# Reading an arginine-centered binding site, one change at a time

The most distinctive feature of this site is an arginine on a loop of the target, with an aspartate of the same protein close by. A binder that settles here has to satisfy a positive charge and a negative one almost side by side, while also covering the greasier surface around them.

The target is an antitoxin SocA-like Panacea domain-containing protein from *Candidatus Avisuccinivibrio stercorigallinarum*. The binder is a nanobody, a single antibody domain that makes contact through three loops, CDR1, CDR2 and CDR3. Every structure and every outcome below was computed by a model judging predicted interfaces; none was measured.

Target sequence: MKAQDLAYAIIDYAQRQRRPVNNISLQHLLFCCALSNYAAREGRLIEDEAFEAWSHGPVIRNIYVEFAHCGARDISKRFDKVQLMPANITKTLNYWLQRGPWDLIDRTCIRNGAWDRSRDPYVRTIIPESYIQEDAQTYGI

Starting nanobody: QVQLVESGGGLVQVGGSLRLSCVVSGSTFSDYAAGWYRQAPGKRREMVADILTDGETFYAGSVKGRFTISRDNAKKTSYLQMNNVKPEDTGVYYCRLTNRNDYWGQGTQVTVSS

In silico complex, binder last:
Amino acid sequence: MKAQDLAYAIIDYAQRQRRPVNNISLQHLLFCCALSNYAAREGRLIEDEAFEAWSHGPVIRNIYVEFAHCGARDISKRFDKVQLMPANITKTLNYWLQRGPWDLIDRTCIRNGAWDRSRDPYVRTIIPESYIQEDAQTYGI
Amino acid sequence: QVQLVESGGGLVQVGGSLRLSCVVSGSTFSDYAAGWYRQAPGKRREMVADILTDGETFYAGSVKGRFTISRDNAKKTSYLQMNNVKPEDTGVYYCRLTNRNDYWGQGTQVTVSS
């Protein structure tokens, strides 16, 4: 899927579940979906953009920039139509939308995991997809 | 005012079975995902099993096929059935309720002996 199509589908799905997300939660959810797709042996989910290692977690830069104007508030953008998500992705979202923000951080910011190995105090580096695939084997979700 | 009370912990032999219960008071239990987490000494707390508000279940890979989580909304209780236990299952088991708020029990010790 394209990063923007998935981001819009996630925001819409979360709103329908009455669990709207902010920009930071959205970034963590995008990463959780990518992990879930590798864990399901469906390969790379987000095909057109890479995750970067930012101080607060994995981020897709263009998606973050699009919703930066929301600050820490829930994203209120509404959609007439969104792309259909694979069933394994909707199952993953059902789980993570019922979690707190610390659970998302625990999943995405694993010690010595993809984000942690890619972090740099001065540069927002790209997280290699091979590292994300390795992380996908840590939990059964 | 939300209280979570675990019971059913103790000593169990390798390959044996144990059933943990978590009785909840002071909440609308059916509005929360229920979970069981464990912590061995010197290790991080880890998810063991979660059951969502609609009854969908999720398990850590290390317990899949051996443990079963369930819930009884009428009794405000979640259960963890532990079968074929292994030494690595030893630890303190915590029940959890979450949605926007996060509530934890005090924990119950499970010790798997050979």

Residues are numbered sequentially along each chain. The arginine is the target's Arg99, and its acidic neighbor is Asp103. In the starting model, the binder's Asp50 (CDR2) formed a salt bridge with Arg99, and its Arg96 (CDR3) formed one with Asp103, although Arg96 also sat near the like-charged Arg99. Elsewhere in CDR2, Leu52 lay against Asn94, Tyr95 and Gln98, Thr53 hydrogen-bonded to Gln98, Glu56 rested on Lys91, and Phe58 covered Lys91, Tyr95 and Ile141. Ala33 (CDR1) touched Gln98, and the framework residue Met47 touched Ile141.

Each trial altered the best design so far, called the parent.

## Trial 1: Glu56→Asp

This change shortened an acidic CDR2 side chain. The variant was expected to bind about as well as the parent, which stayed in place. Glu56 had rested against the target's Lys91, and Asp56 only grazed it. Aspartate keeps the negative charge that suits a lysine, which may be why the shorter reach cost so little.

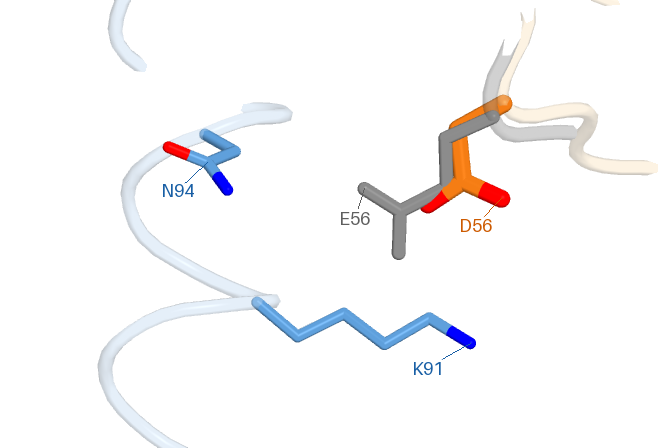
Glu56→Asp beside the target's Lys91 and Asn94, with the old side chain in gray, the new one in orange and the target's residues in blue. The close-ups each come from a single predicted structure, whose polar contacts are dashed; the description keeps to bonds found in a majority of the models.

## Trial 2: Thr53→Leu and Arg96→Ser

One change fell in CDR2 and the other in CDR3. Together they were strongly disfavored by the calculation, and the parent was kept. Thr53 had hydrogen-bonded to Gln98, partly through its backbone, while Arg96 had paired with Asp103. The model found no trustworthy placement for the variant, so its new contacts can't be read. Leucine's side chain cannot hydrogen-bond and serine carries no charge, so either loss could have contributed.

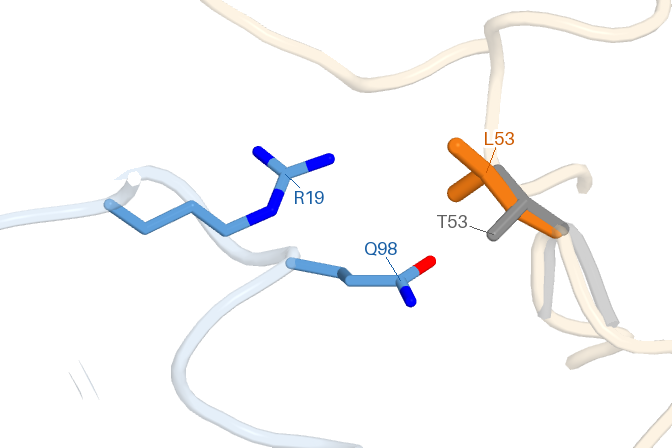
Thr53→Leu, laid onto the earlier design's pose, near the target's Arg19 and Gln98.

## Trial 3: Asp31→Asn, Ala33→Gly and Arg96→Lys

Two CDR1 residues and one in CDR3 changed at once. The trio was expected to be a far weaker binder than the parent, which remained the reference. Asp31 had no steady contact to lose, Ala33 had touched Gln98, and Arg96 had bridged to Asp103. Lysine keeps the positive charge, so charge alone does not account for the drop. With no reliable pose, the blame cannot be divided.

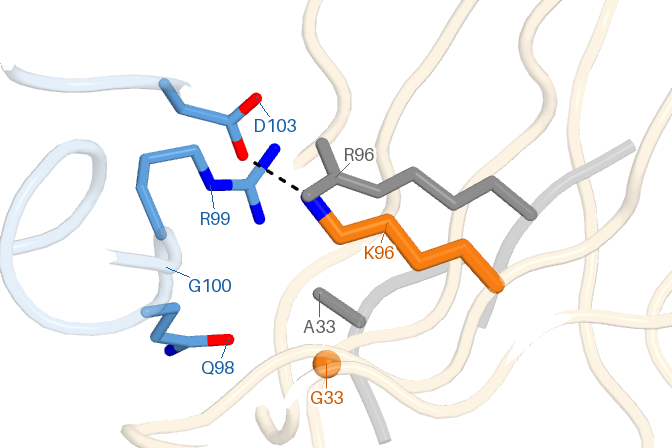
Ala33→Gly and Arg96→Lys near the target's Gln98, Arg99, Gly100 and Asp103.

## Trial 4: Asp50→Ile

Here a single CDR2 acid became a greasy, branched side chain. The calculation disfavored it by a wide margin, and the parent stood. Asp50 had formed the salt bridge with Arg99 and had also contacted Tyr95, including through a hydrogen bond. Isoleucine could still offer bulk to the tyrosine but nothing to balance the arginine's charge, the likeliest reason the predicted interface lost its definition.

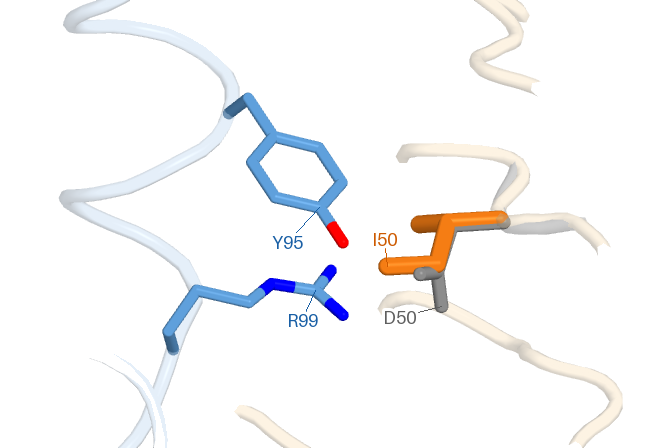
Asp50→Ile, laid onto the earlier design's pose, with the target's Tyr95 and Arg99.

## Trial 5: Asp50→Gly

The same position was then stripped of its side chain altogether. This too was expected to reduce affinity greatly, so the parent did not change. Glycine removes both the charge facing Arg99 and the surface lying against Tyr95. Since a bulky replacement and a minimal one both fared badly, the missing negative charge is the simplest shared explanation.

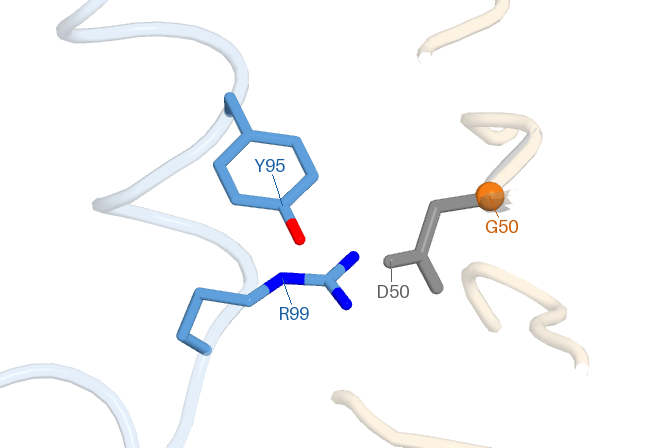
Asp50→Gly, laid onto the earlier design's pose, with the target's Tyr95 and Arg99.

## Trial 6: Asp31→Thr, Leu52→Phe and Asn99→Thr

This set touched all three CDRs. It was expected to bind much more weakly than the parent, which was retained. Leu52 had been the main contact of the three, nestled against Asn94, Tyr95 and Gln98; Asn99 was only marginally in touch with the target, and Asp31 not steadily at all. Phenylalanine may have been too large for leucine's place, but the model offered no dependable pose to confirm it, and the other changes cloud the picture.

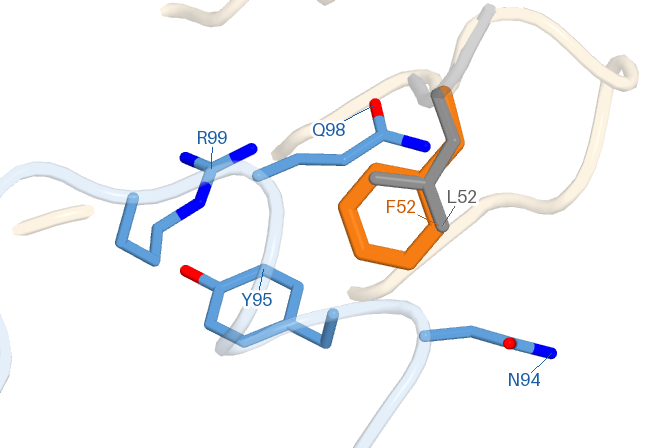
Leu52→Phe, laid onto the earlier design's pose, near the target's Asn94, Tyr95, Gln98 and Arg99.

## Trial 7: Asp31→Leu and Ala33→Pro

Both changes were in CDR1. The pair was predicted to leave binding essentially unchanged, and the parent kept its place. Position 31 had no steady contact before or after, and Pro33 still touched Gln98 as Ala33 had. Proline is also small and nonpolar, which probably explains why the swap was tolerated.

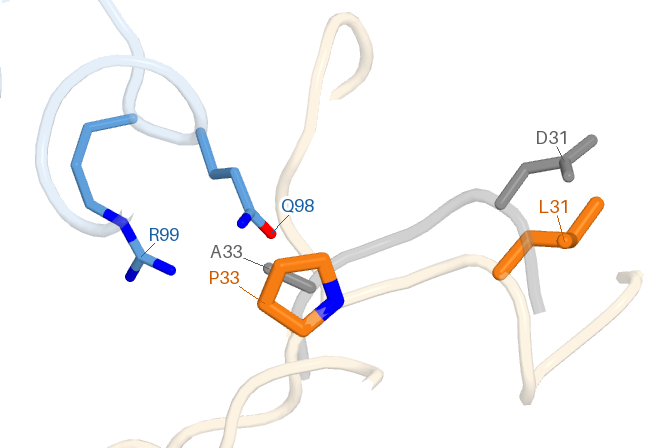
Asp31→Leu and Ala33→Pro near the target's Gln98 and Arg99.

## Trial 8: Arg96→His

This trial changed the CDR3 arginine alone. The calculation came down heavily against it, and the parent was not replaced. Arg96 had supplied the salt bridge to Asp103. Histidine is shorter and mostly uncharged at neutral pH, so it was probably a poor substitute, though no confident arrangement emerged to show what it did instead.

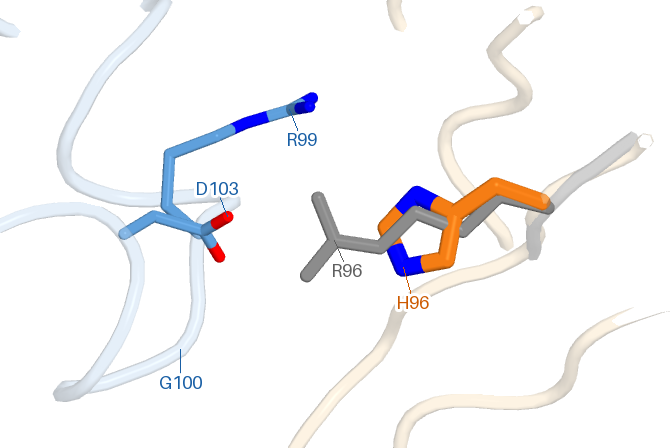
Arg96→His, laid onto the earlier design's pose, with the target's Arg99, Gly100 and Asp103.

## Trial 9: Glu56→Lys and Phe58→Ile

Two CDR2 neighbors changed together. The double variant was expected to be a much weaker binder, leaving the parent as it was. Glu56 had rested on Lys91, and Phe58 had spread over Lys91, Tyr95 and Ile141. Lys56 would put like charge near Lys91, and Ile58 gives up an aromatic ring. Either could have hurt; the trial does not separate them, and the variant's pose was too uncertain to help.

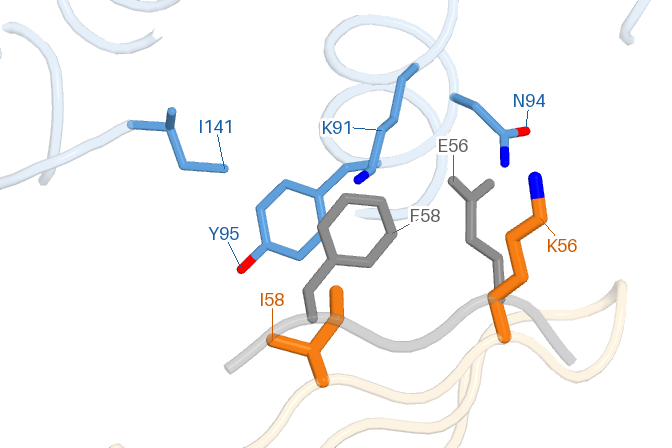
Glu56→Lys and Phe58→Ile around the target's Lys91, Asn94, Tyr95 and Ile141.

## Trial 10: Ala33→Arg, Thr53→Ile and Arg96→Lys

One residue changed in each CDR. The combination was expected to reduce affinity severely, and the parent carried on. Ala33 and Thr53 had both engaged Gln98, and Arg96 had held Asp103. A long, charged side chain at position 33 may have been hard to fit where a small one had sat, but without a reliable pose this remains a guess among three candidates.

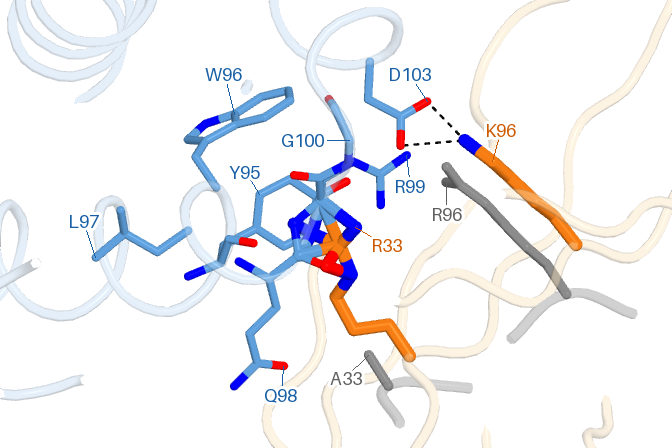
Ala33→Arg and Arg96→Lys near target residues including Gln98, Arg99 and Asp103.

## Trial 11: Thr28→Ile, Asp54→Asn and Arg100→Tyr

These changes fell in CDR1, CDR2 and CDR3 respectively. Together they were expected to enhance affinity greatly, and the variant became the new parent. Ile28, like Thr28, had no steady contact, and Asn54 only brushed Asn94. Position 100 changed most: Arg100 had made no steady contact, whereas Tyr100 lay against Arg19, hydrogen-bonded to it, and shared a backbone hydrogen bond with Gln98. Leu52 lost its contact with Gln98. An aromatic, uncharged residue plausibly suits this arginine-rich surface better than another arginine, though the trial did not test it alone.

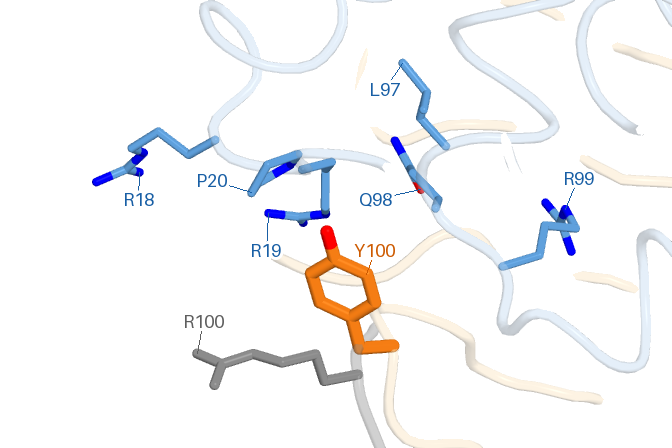
Arg100→Tyr near target residues including Arg19, Gln98 and Arg99.

## Trial 12: Phe58→Met, Arg96→Gly and Tyr100→Ala

Working from the new parent, this trial trimmed one CDR2 residue and two in CDR3. It was strongly disfavored by the calculation, so the parent from trial 11 stayed. Phe58 had covered Lys91, Tyr95 and Ile141, Arg96 had paired with Asp103, and Tyr100 had engaged Arg19 and Gln98. Aromatic surface and a charge were lost together, and no sound pose was left from which to weigh each part.

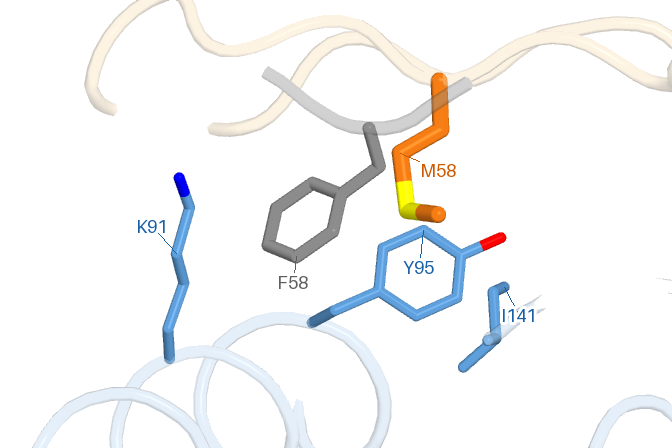
Phe58→Met near the target's Lys91, Tyr95 and Ile141.

## Trial 13: Thr98→Ser

This CDR3 change removed a single methyl group. Small as it was, it was expected to make a far weaker binder, and the parent held. Thr98 had made only slight contact with Gln98 and Arg99. Ser98 gained a hydrogen bond to Arg99, but Tyr100 lost its backbone hydrogen bond with Gln98. The loop may have shifted, yet the contacts alone do not fully explain so large a drop.

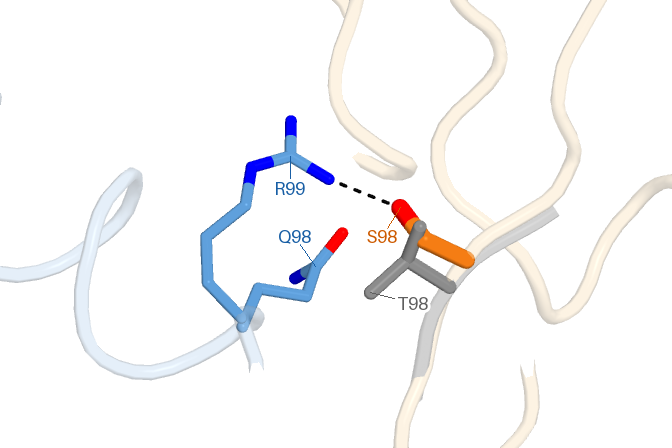
Thr98→Ser beside the target's Gln98 and Arg99.

## Trial 14: Glu56→Asp and Asn101→Asp

The CDR2 change from trial 1 returned, now with one in CDR3. The pair was favored by the calculation, and the variant became the parent. Asp56 still rested on Lys91, though the hydrogen bond Glu56 had made to Asn94 was gone. Position 101 had no steady contact either way, while the unchanged Thr98 now lay against Arg99. The contacts do not show which change deserves the credit.

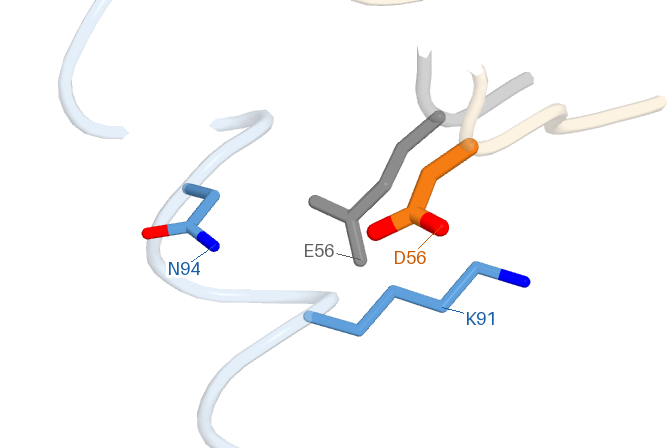
Glu56→Asp beside the target's Lys91 and Asn94.

## Trial 15: Asp102→Ser

A CDR3 acid became a small, neutral residue. The variant was expected to be a stronger binder than its parent and took its place. Asp102 had sat close to the target's Asp103, negative near negative; Ser102 made no steady contact. Relief from that repulsion is the likely reason.

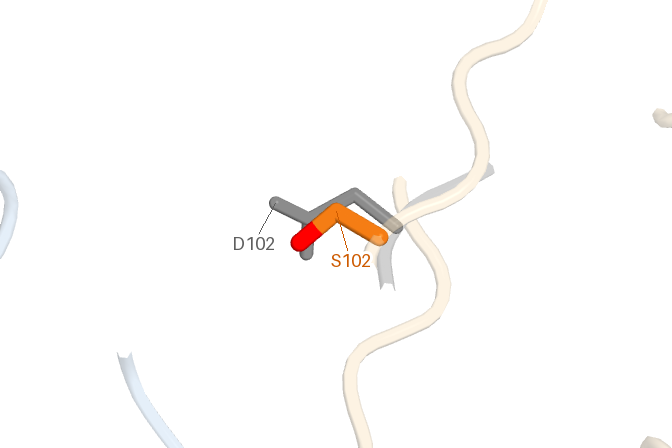
Asp102→Ser, with no target residue close enough to be drawn.

## The best design

The trial 15 variant finished as the best design, with a far stronger predicted interface than the starting nanobody. It carries Thr28→Ile, Asp54→Asn, Glu56→Asp, Arg100→Tyr, Asn101→Asp and Asp102→Ser.

Final nanobody: QVQLVESGGGLVQVGGSLRLSCVVSGSIFSDYAAGWYRQAPGKRREMVADILTNGDTFYAGSVKGRFTISRDNAKKTSYLQMNNVKPEDTGVYYCRLTNYDSYWGQGTQVTVSS

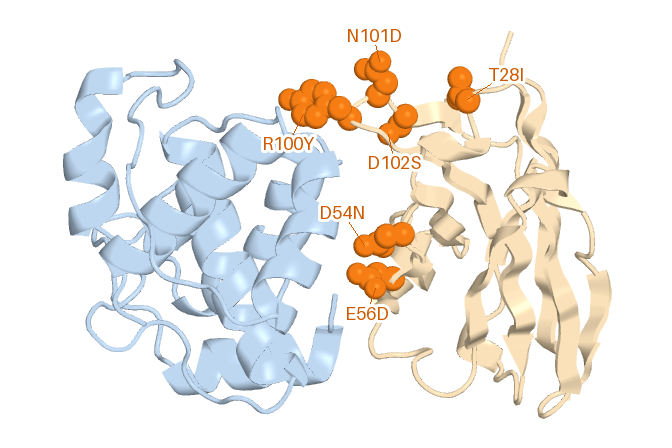
The whole final complex, with the target in pale blue, the binder in pale orange and the side chains that differ from the start as orange spheres.

## What this target wants from a binder

The predictions favor a binder that answers each charge with its opposite. Position 50 needs an acid for Arg99; both replacements tested alone fared badly. Position 96 seems to need arginine for Asp103: histidine failed by itself, while serine, lysine and glycine failed only in company. Position 102 is better neutral than acidic, so near Asp103.

Around those charges, the site favors snug, largely nonpolar cover. Phenylalanine at 58 and leucine at 52 are the safer choices over Tyr95 and its neighbors, though their replacements were never tested alone. Position 56 suits a short acid beside Lys91, and lysine there is best avoided. Position 33 accepts alanine or proline.

In CDR3, tyrosine at 100 is the promising choice near Arg19, Gln98 and Arg99, with the caveat that it arrived alongside other changes. Threonine at 98 is worth keeping, since even serine was predicted to cost a great deal.